Our target was a response regulator receiver domain-containing protein from Pseudomonadota.

Its sequence was: MLRVLLVEDEPDVALVAATVLEDAGYHVTVASDGHEGLEIALQEQPELVVTDFMMPRLDGLEMIERLRLAGFERPIILATAIPEDHLPHHPAYDAYLAKPYGTRELLALVEAFRTQLGF

The starting minibinder was: RSEPSRRALAGLKEIIREAKASPMTEAREAALVEQGRVQLQIMEDLSDGSRQRVLERLHAQLAALR

Co-folded model of the target and the binder:
């Protein structure tokens, strides 16, 4: 069972996204900010991370950078309303998901990584 | 055509915020769950099964506040 870490500070988005992923057969852990996401990712080593960008205190791109510097090499999906060509140059995430995303779009992207990872 | 889904998420956000603003009672819980049901019905990109499970999880979160 593929383990997904969802880093999302909006409880409504987290409730819906986690439910949809769990219904599809994924194990989901939710972190409500970038510091919690960083801690959980390093401690639990999820196979896939889905993270928001715009979060207070530690944003998603900064969290990703710290994860990579700490040796976390697993796939990371960055979800944001900021168009990808407007993001700071940042090669450390593996896929981009435009917000607002539909549940089918989220599932399709996570499924692609599941297949890629051999699960 | 994400406006109905965006509105539904905003409604769920408000429900969760309202649930934490005052002590939970059986009457408030029932009212908030019904509001959640209405919001989830207009959310276009959920299956009927996922819609029901989100509602069940919302209900459990609200009940835990009693």

Every structure and every effect on binding here was predicted by computer, with nothing measured in a lab.

A note on L58Q to begin: it greatly weakened predicted affinity for the target. Leu58, on the binder's third helix, had rested against the target's Leu15, and with glutamine there the binder could no longer be placed with confidence. Two leucines make a simple hydrophobic contact, and a polar amide was probably a poor substitute for one of them. The starting design remained the parent, meaning the best design so far and the one each mutant had to beat.

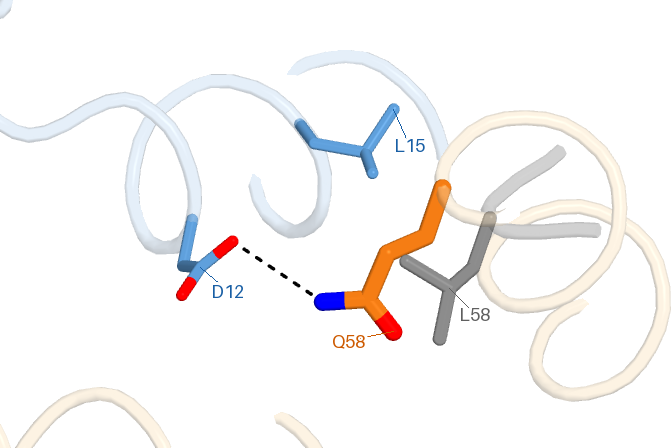
L58Q beside target Asp12 and Leu15, with the old side chain in gray, the new one in orange and the target's residues in blue. Each close-up shows one of several predicted models, with close polar atoms joined by dashes; only those that persist from model to model count as bonds in the text.

What the L46G mutant did to predicted binding was reduce it sharply. Leu46 sat in a binder loop and only grazed the target's Val16, Val20 and Thr103, yet without it no reliable complex emerged. Such light contacts didn't explain so large a loss. Perhaps the leucine helped shape the loop, and glycine left it too flexible. The swap was dropped.

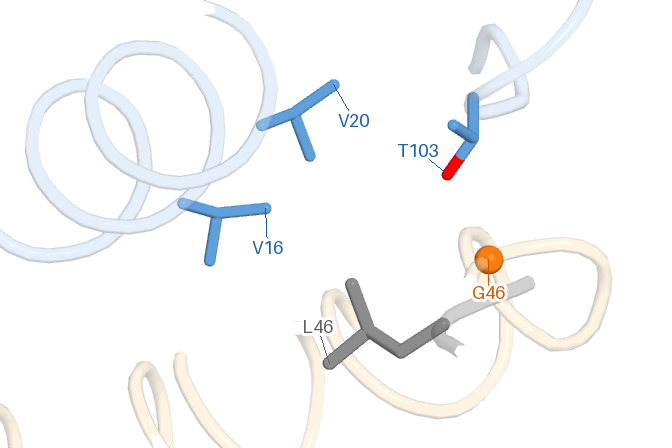
L46G, shown with target Val16, Val20 and Thr103.

Let's talk about R57G. It hurt modelled binding badly. From the binder's third helix, Arg57 had lain against the target's Thr19, hydrogen-bonded to it, and formed a salt bridge with the target's Glu22. Glycine has no side chain to do any of that, and it also tends to destabilize helices. Either could explain why this mutant had no convincing bound position, and the parent stayed as it was.

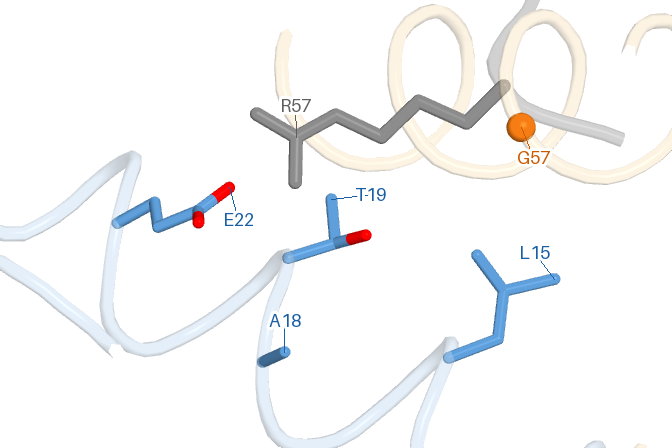
R57G, facing target Leu15, Ala18, Thr19 and Glu22.

Binding after R1M was predicted to be stronger. Arg1, in the loop at the binder's N-terminus, had made no steady contact with the target. Methionine settled against a target loop at Pro100, Tyr101 and Gly102, and the binder's Arg6 now leaned on that proline too. A flexible, nonpolar side chain seemed to suit this patch of rings and backbone better than a charged one. This mutant became the parent.

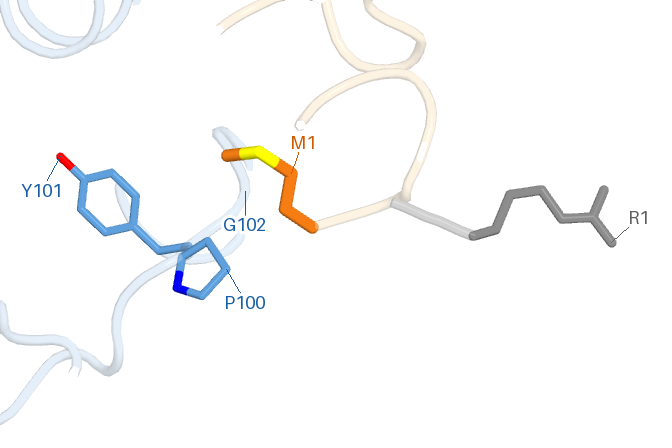
R1M near target Pro100, Tyr101 and Gly102, with the old binder laid onto the new pose.

With S50E installed, the design was a superior binder by prediction. Ser50, on the binder's third helix, had hydrogen-bonded to the target's Asp23. Glutamate gave that up and brought a like charge close to the aspartate, but it formed a salt bridge with the target's Arg104, which presumably outweighed the repulsion. Elsewhere, the binder's Arg57 gained packing against target Glu22, while its Met1 drew away from target Pro100 and Gly102 and its Arg6 eased off that proline. S50E was carried forward alongside R1M.

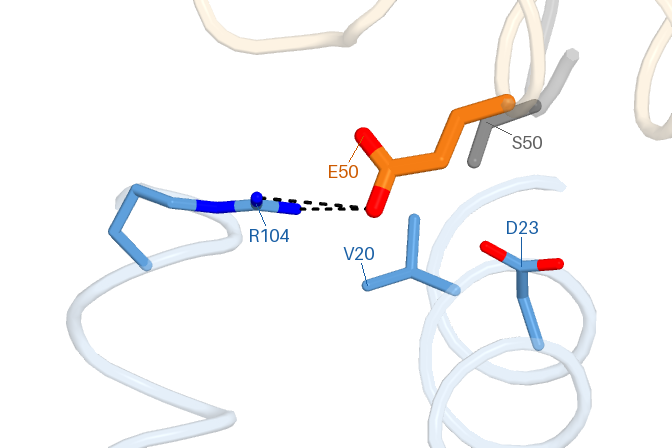
S50E among target Val20, Asp23 and Arg104.

The computed binding call for L46W was a large loss. The binder's loop leucine had still been just brushing target Val16, Val20 and Thr103, and tryptophan left the binder's position uncertain. Since removing the side chain and enlarging it had both gone badly, the site may have needed something near leucine's size, though the contacts alone didn't show why. Leucine stayed.

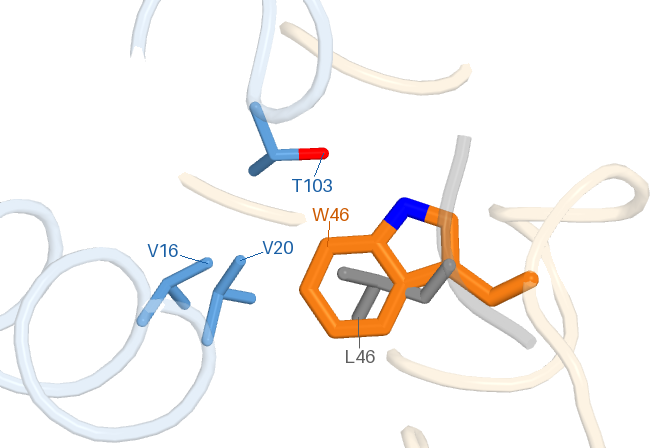
L46W laid onto the earlier design's pose, with target Val16, Val20 and Thr103.

A note on I16T: it weakened predicted affinity a great deal. Ile16, on the binder's first helix, had covered the target's Pro11 and Asp12, whereas threonine reached only the proline. The binder's Met43 also lost its contact with target Val16, although its Arg6 returned to target Pro100. Threonine is branched like isoleucine but smaller and more polar, so it likely offered too little hydrophobic surface. The swap was not kept.

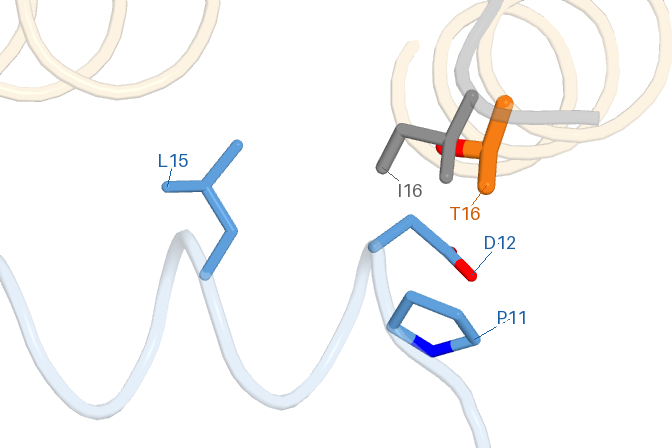
I16T next to target Pro11, Asp12 and Leu15.

What R57E did to modelled binding, relative to the parent, was cut it severely. The binder's Arg57 had been lying along target Thr19 and Glu22 and pairing with the latter's negative charge. Reversing the charge would have set one carboxylate against another, a plausible reason why no trustworthy arrangement of the two proteins appeared. The parent kept its arginine.

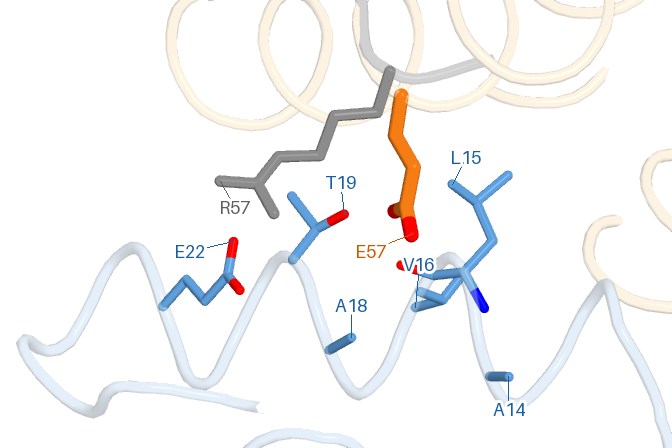
R57E laid onto the earlier design's pose, with target residues including Leu15, Ala18, Thr19 and Glu22.

Let's turn to R57L. It, too, did heavy damage to predicted binding, and was set aside. Leucine is comfortable in a helix and could in principle have touched the target's Thr19 as arginine did, but the binder's placement was again unresolved. Glycine, glutamate and leucine all lacked the means to form a salt bridge with target Glu22, which suggested that this position depended on a long, positively charged side chain.

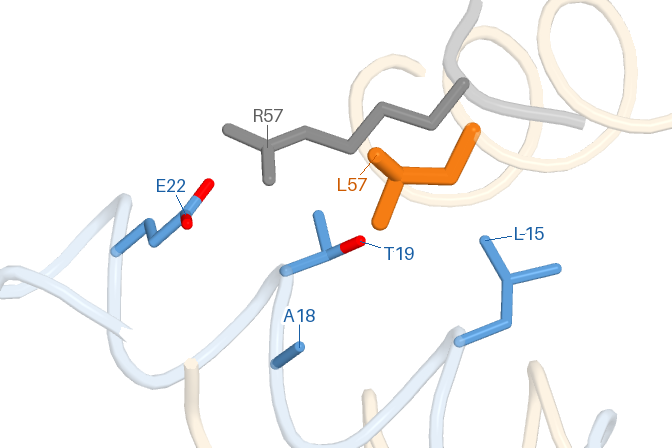
R57L laid onto the earlier design's pose, with target Leu15, Ala18, Thr19 and Glu22.

Binding after V54L was computed to be far weaker. Val54, on the binder's third helix, had nestled among Leu15, Val16 and Thr19 on a target helix. Leucine is also hydrophobic, yet it yielded no dependable model of the complex. The likely reading was a snug site with little room for a longer, differently branched side chain. Valine was retained.

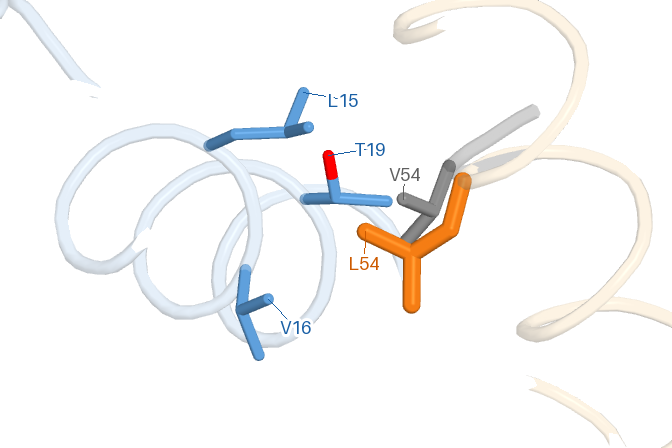
V54L with target Leu15, Val16 and Thr19.

With R6Q in place, the design was expected to be a better binder. In the parent, Arg6 on the binder's first helix only skimmed the target's Pro100. Glutamine packed against that proline, and the binder's Met1 recovered its contacts with target Pro100 and Gly102. A shorter, neutral side chain may have let this end of the binder sit closer to the target loop. The parent was now R1M+R6Q+S50E.

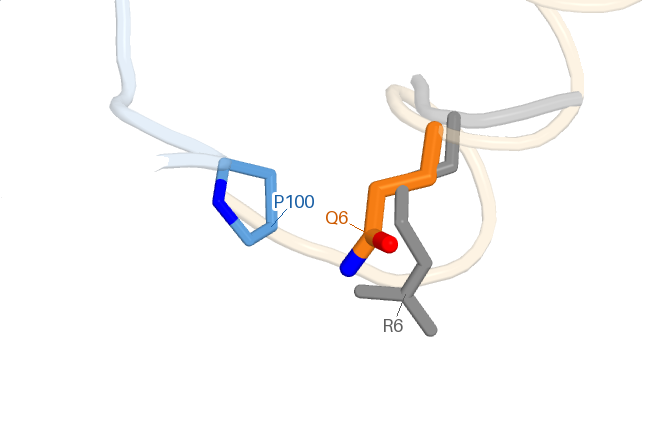
R6Q beside target Pro100.

The predicted binding call for K13N was a loss. Lys13, on the binder's first helix, had made a salt bridge with the target's Glu10 while resting on its Asp12. Asparagine preserved the contact with the aspartate but, being short and uncharged, lost the salt bridge. This acidic spot appeared to prefer a positive partner, and lysine stayed.

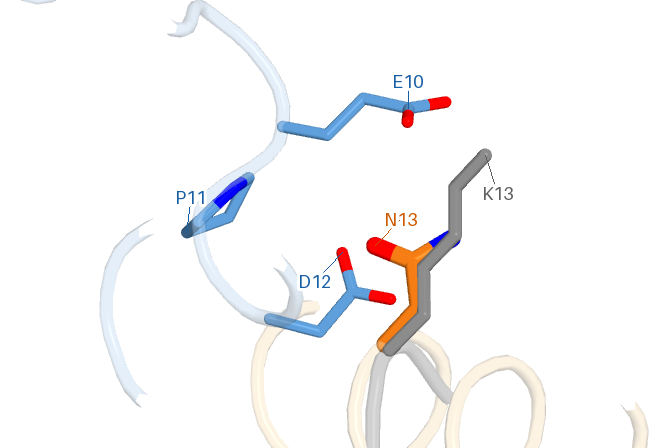
K13N near target Glu10, Pro11 and Asp12.

A note on S47T: it improved predicted affinity for the target. Ser47, in a binder loop, had no consistent contact with the target, and threonine made only a glancing one with target Arg104. That hardly accounted for the gain, although the branched side chain might have steadied the loop. The swap joined the parent, giving R1M+R6Q+S47T+S50E.

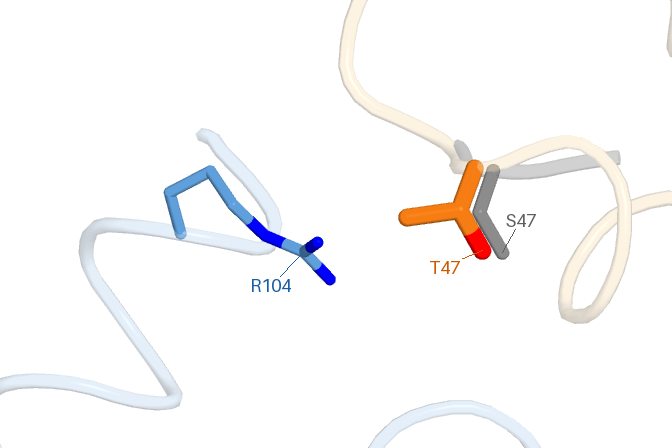
S47T beside target Arg104.

What the D45P mutant did to computed binding was lower it steeply. Asp45, in the same binder loop, had fitted against target Gly102 and Thr103, holding the threonine through hydrogen bonds that involved both backbone and side-chain atoms. Proline lost all of this and touched target Arg104 instead, while the binder's Met1 slipped off target Gly102. With neither a backbone NH nor a polar side chain, proline was probably unable to sustain that network. It was discarded.

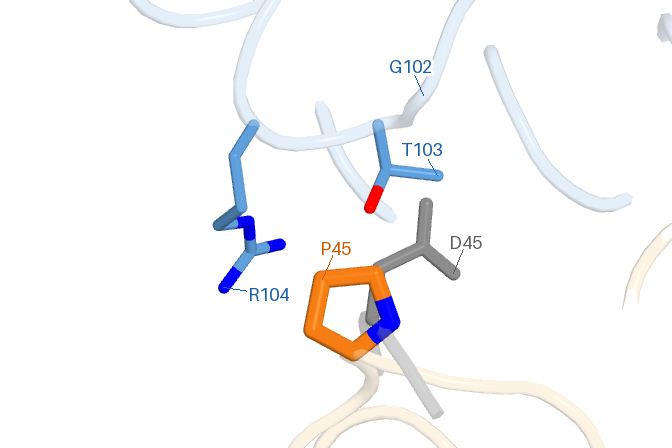
D45P with target Gly102, Thr103 and Arg104.

Let's talk about L9I. It hurt predicted binding severely. Leu9, on the binder's first helix, had spanned the target's Asp12 and Val16, but isoleucine held on to only the aspartate, and the binder's Met43 came away from target Val16 as well. The two side chains are the same size, so shape was the likely cause: isoleucine branches closer to the backbone and may have fitted this spot less well. The parent kept its leucine.

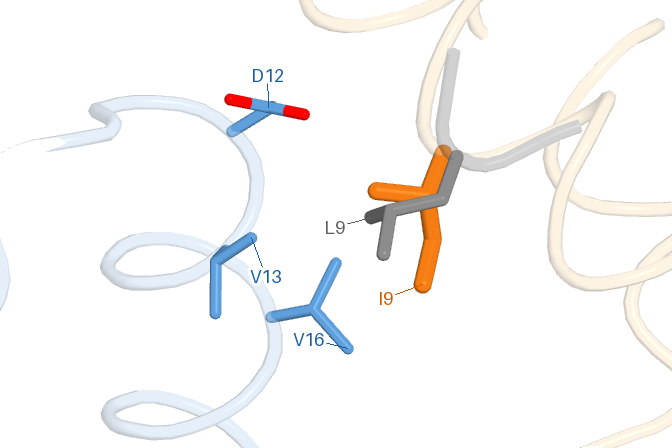
L9I near target Asp12, Val13 and Val16.

Binding after D45S was predicted to be weaker, though the loss was smaller than with proline. Serine at binder position 45 still hydrogen-bonded to the target's Thr103, but the bonds involving backbone were gone, as was the packing against target Gly102 and Thr103. A small hydroxyl apparently did only part of aspartate's job, and the parent was unchanged.

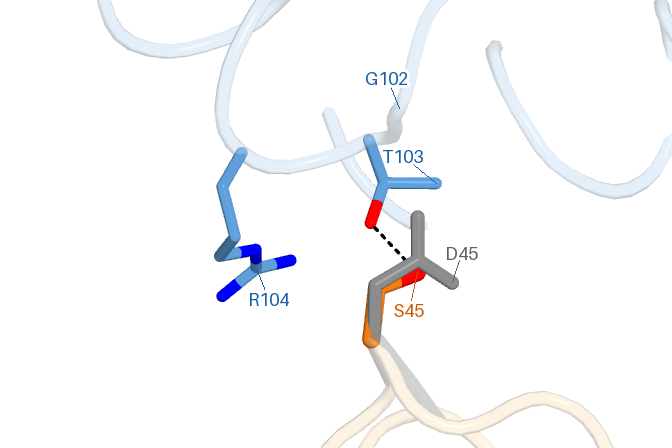
D45S with target Gly102, Thr103 and Arg104.

That left R1M+R6Q+S47T+S50E as the best design overall. It ranked far above the start in predicted binding, and its interface was modelled with confidence.

Its sequence was: MSEPSQRALAGLKEIIREAKASPMTEAREAALVEQGRVQLQIMEDLTDGERQRVLERLHAQLAALR

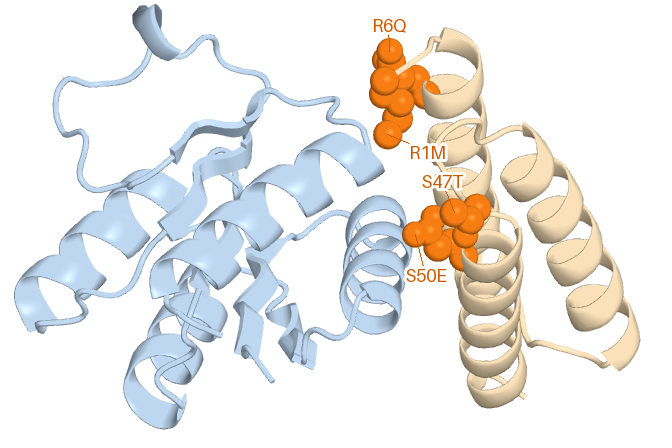
The whole final complex, with the target in pale blue, the binder in pale orange and the side chains that differ from the start as orange spheres.

So what did this target want from a binder? The predictions favored closely fitted hydrophobic side chains, the binder's Leu9, Ile16, Val54 and Leu58, along the target helix from Pro11 to Thr19. Around them they favored complementary charges: binder Lys13 for target Glu10, binder Arg57 for target Glu22, and binder Glu50 for target Arg104. At the target's Pro100 loop, the binder did better with uncharged Met1 and Gln6 than with arginines. In the binder's own loop, the preferred residues were Asp45, hydrogen-bonded to target Thr103, along with Leu46 and Thr47, whose value the contacts left unexplained.

The swaps to avoid, by the same predictions, were those that made the hydrophobic positions polar, removed a salt bridge, or replaced the binder's Asp45 or Leu46. Even the conservative V54L and L9I were very costly, which suggested that this surface cared about the shape of a side chain as well as its chemistry.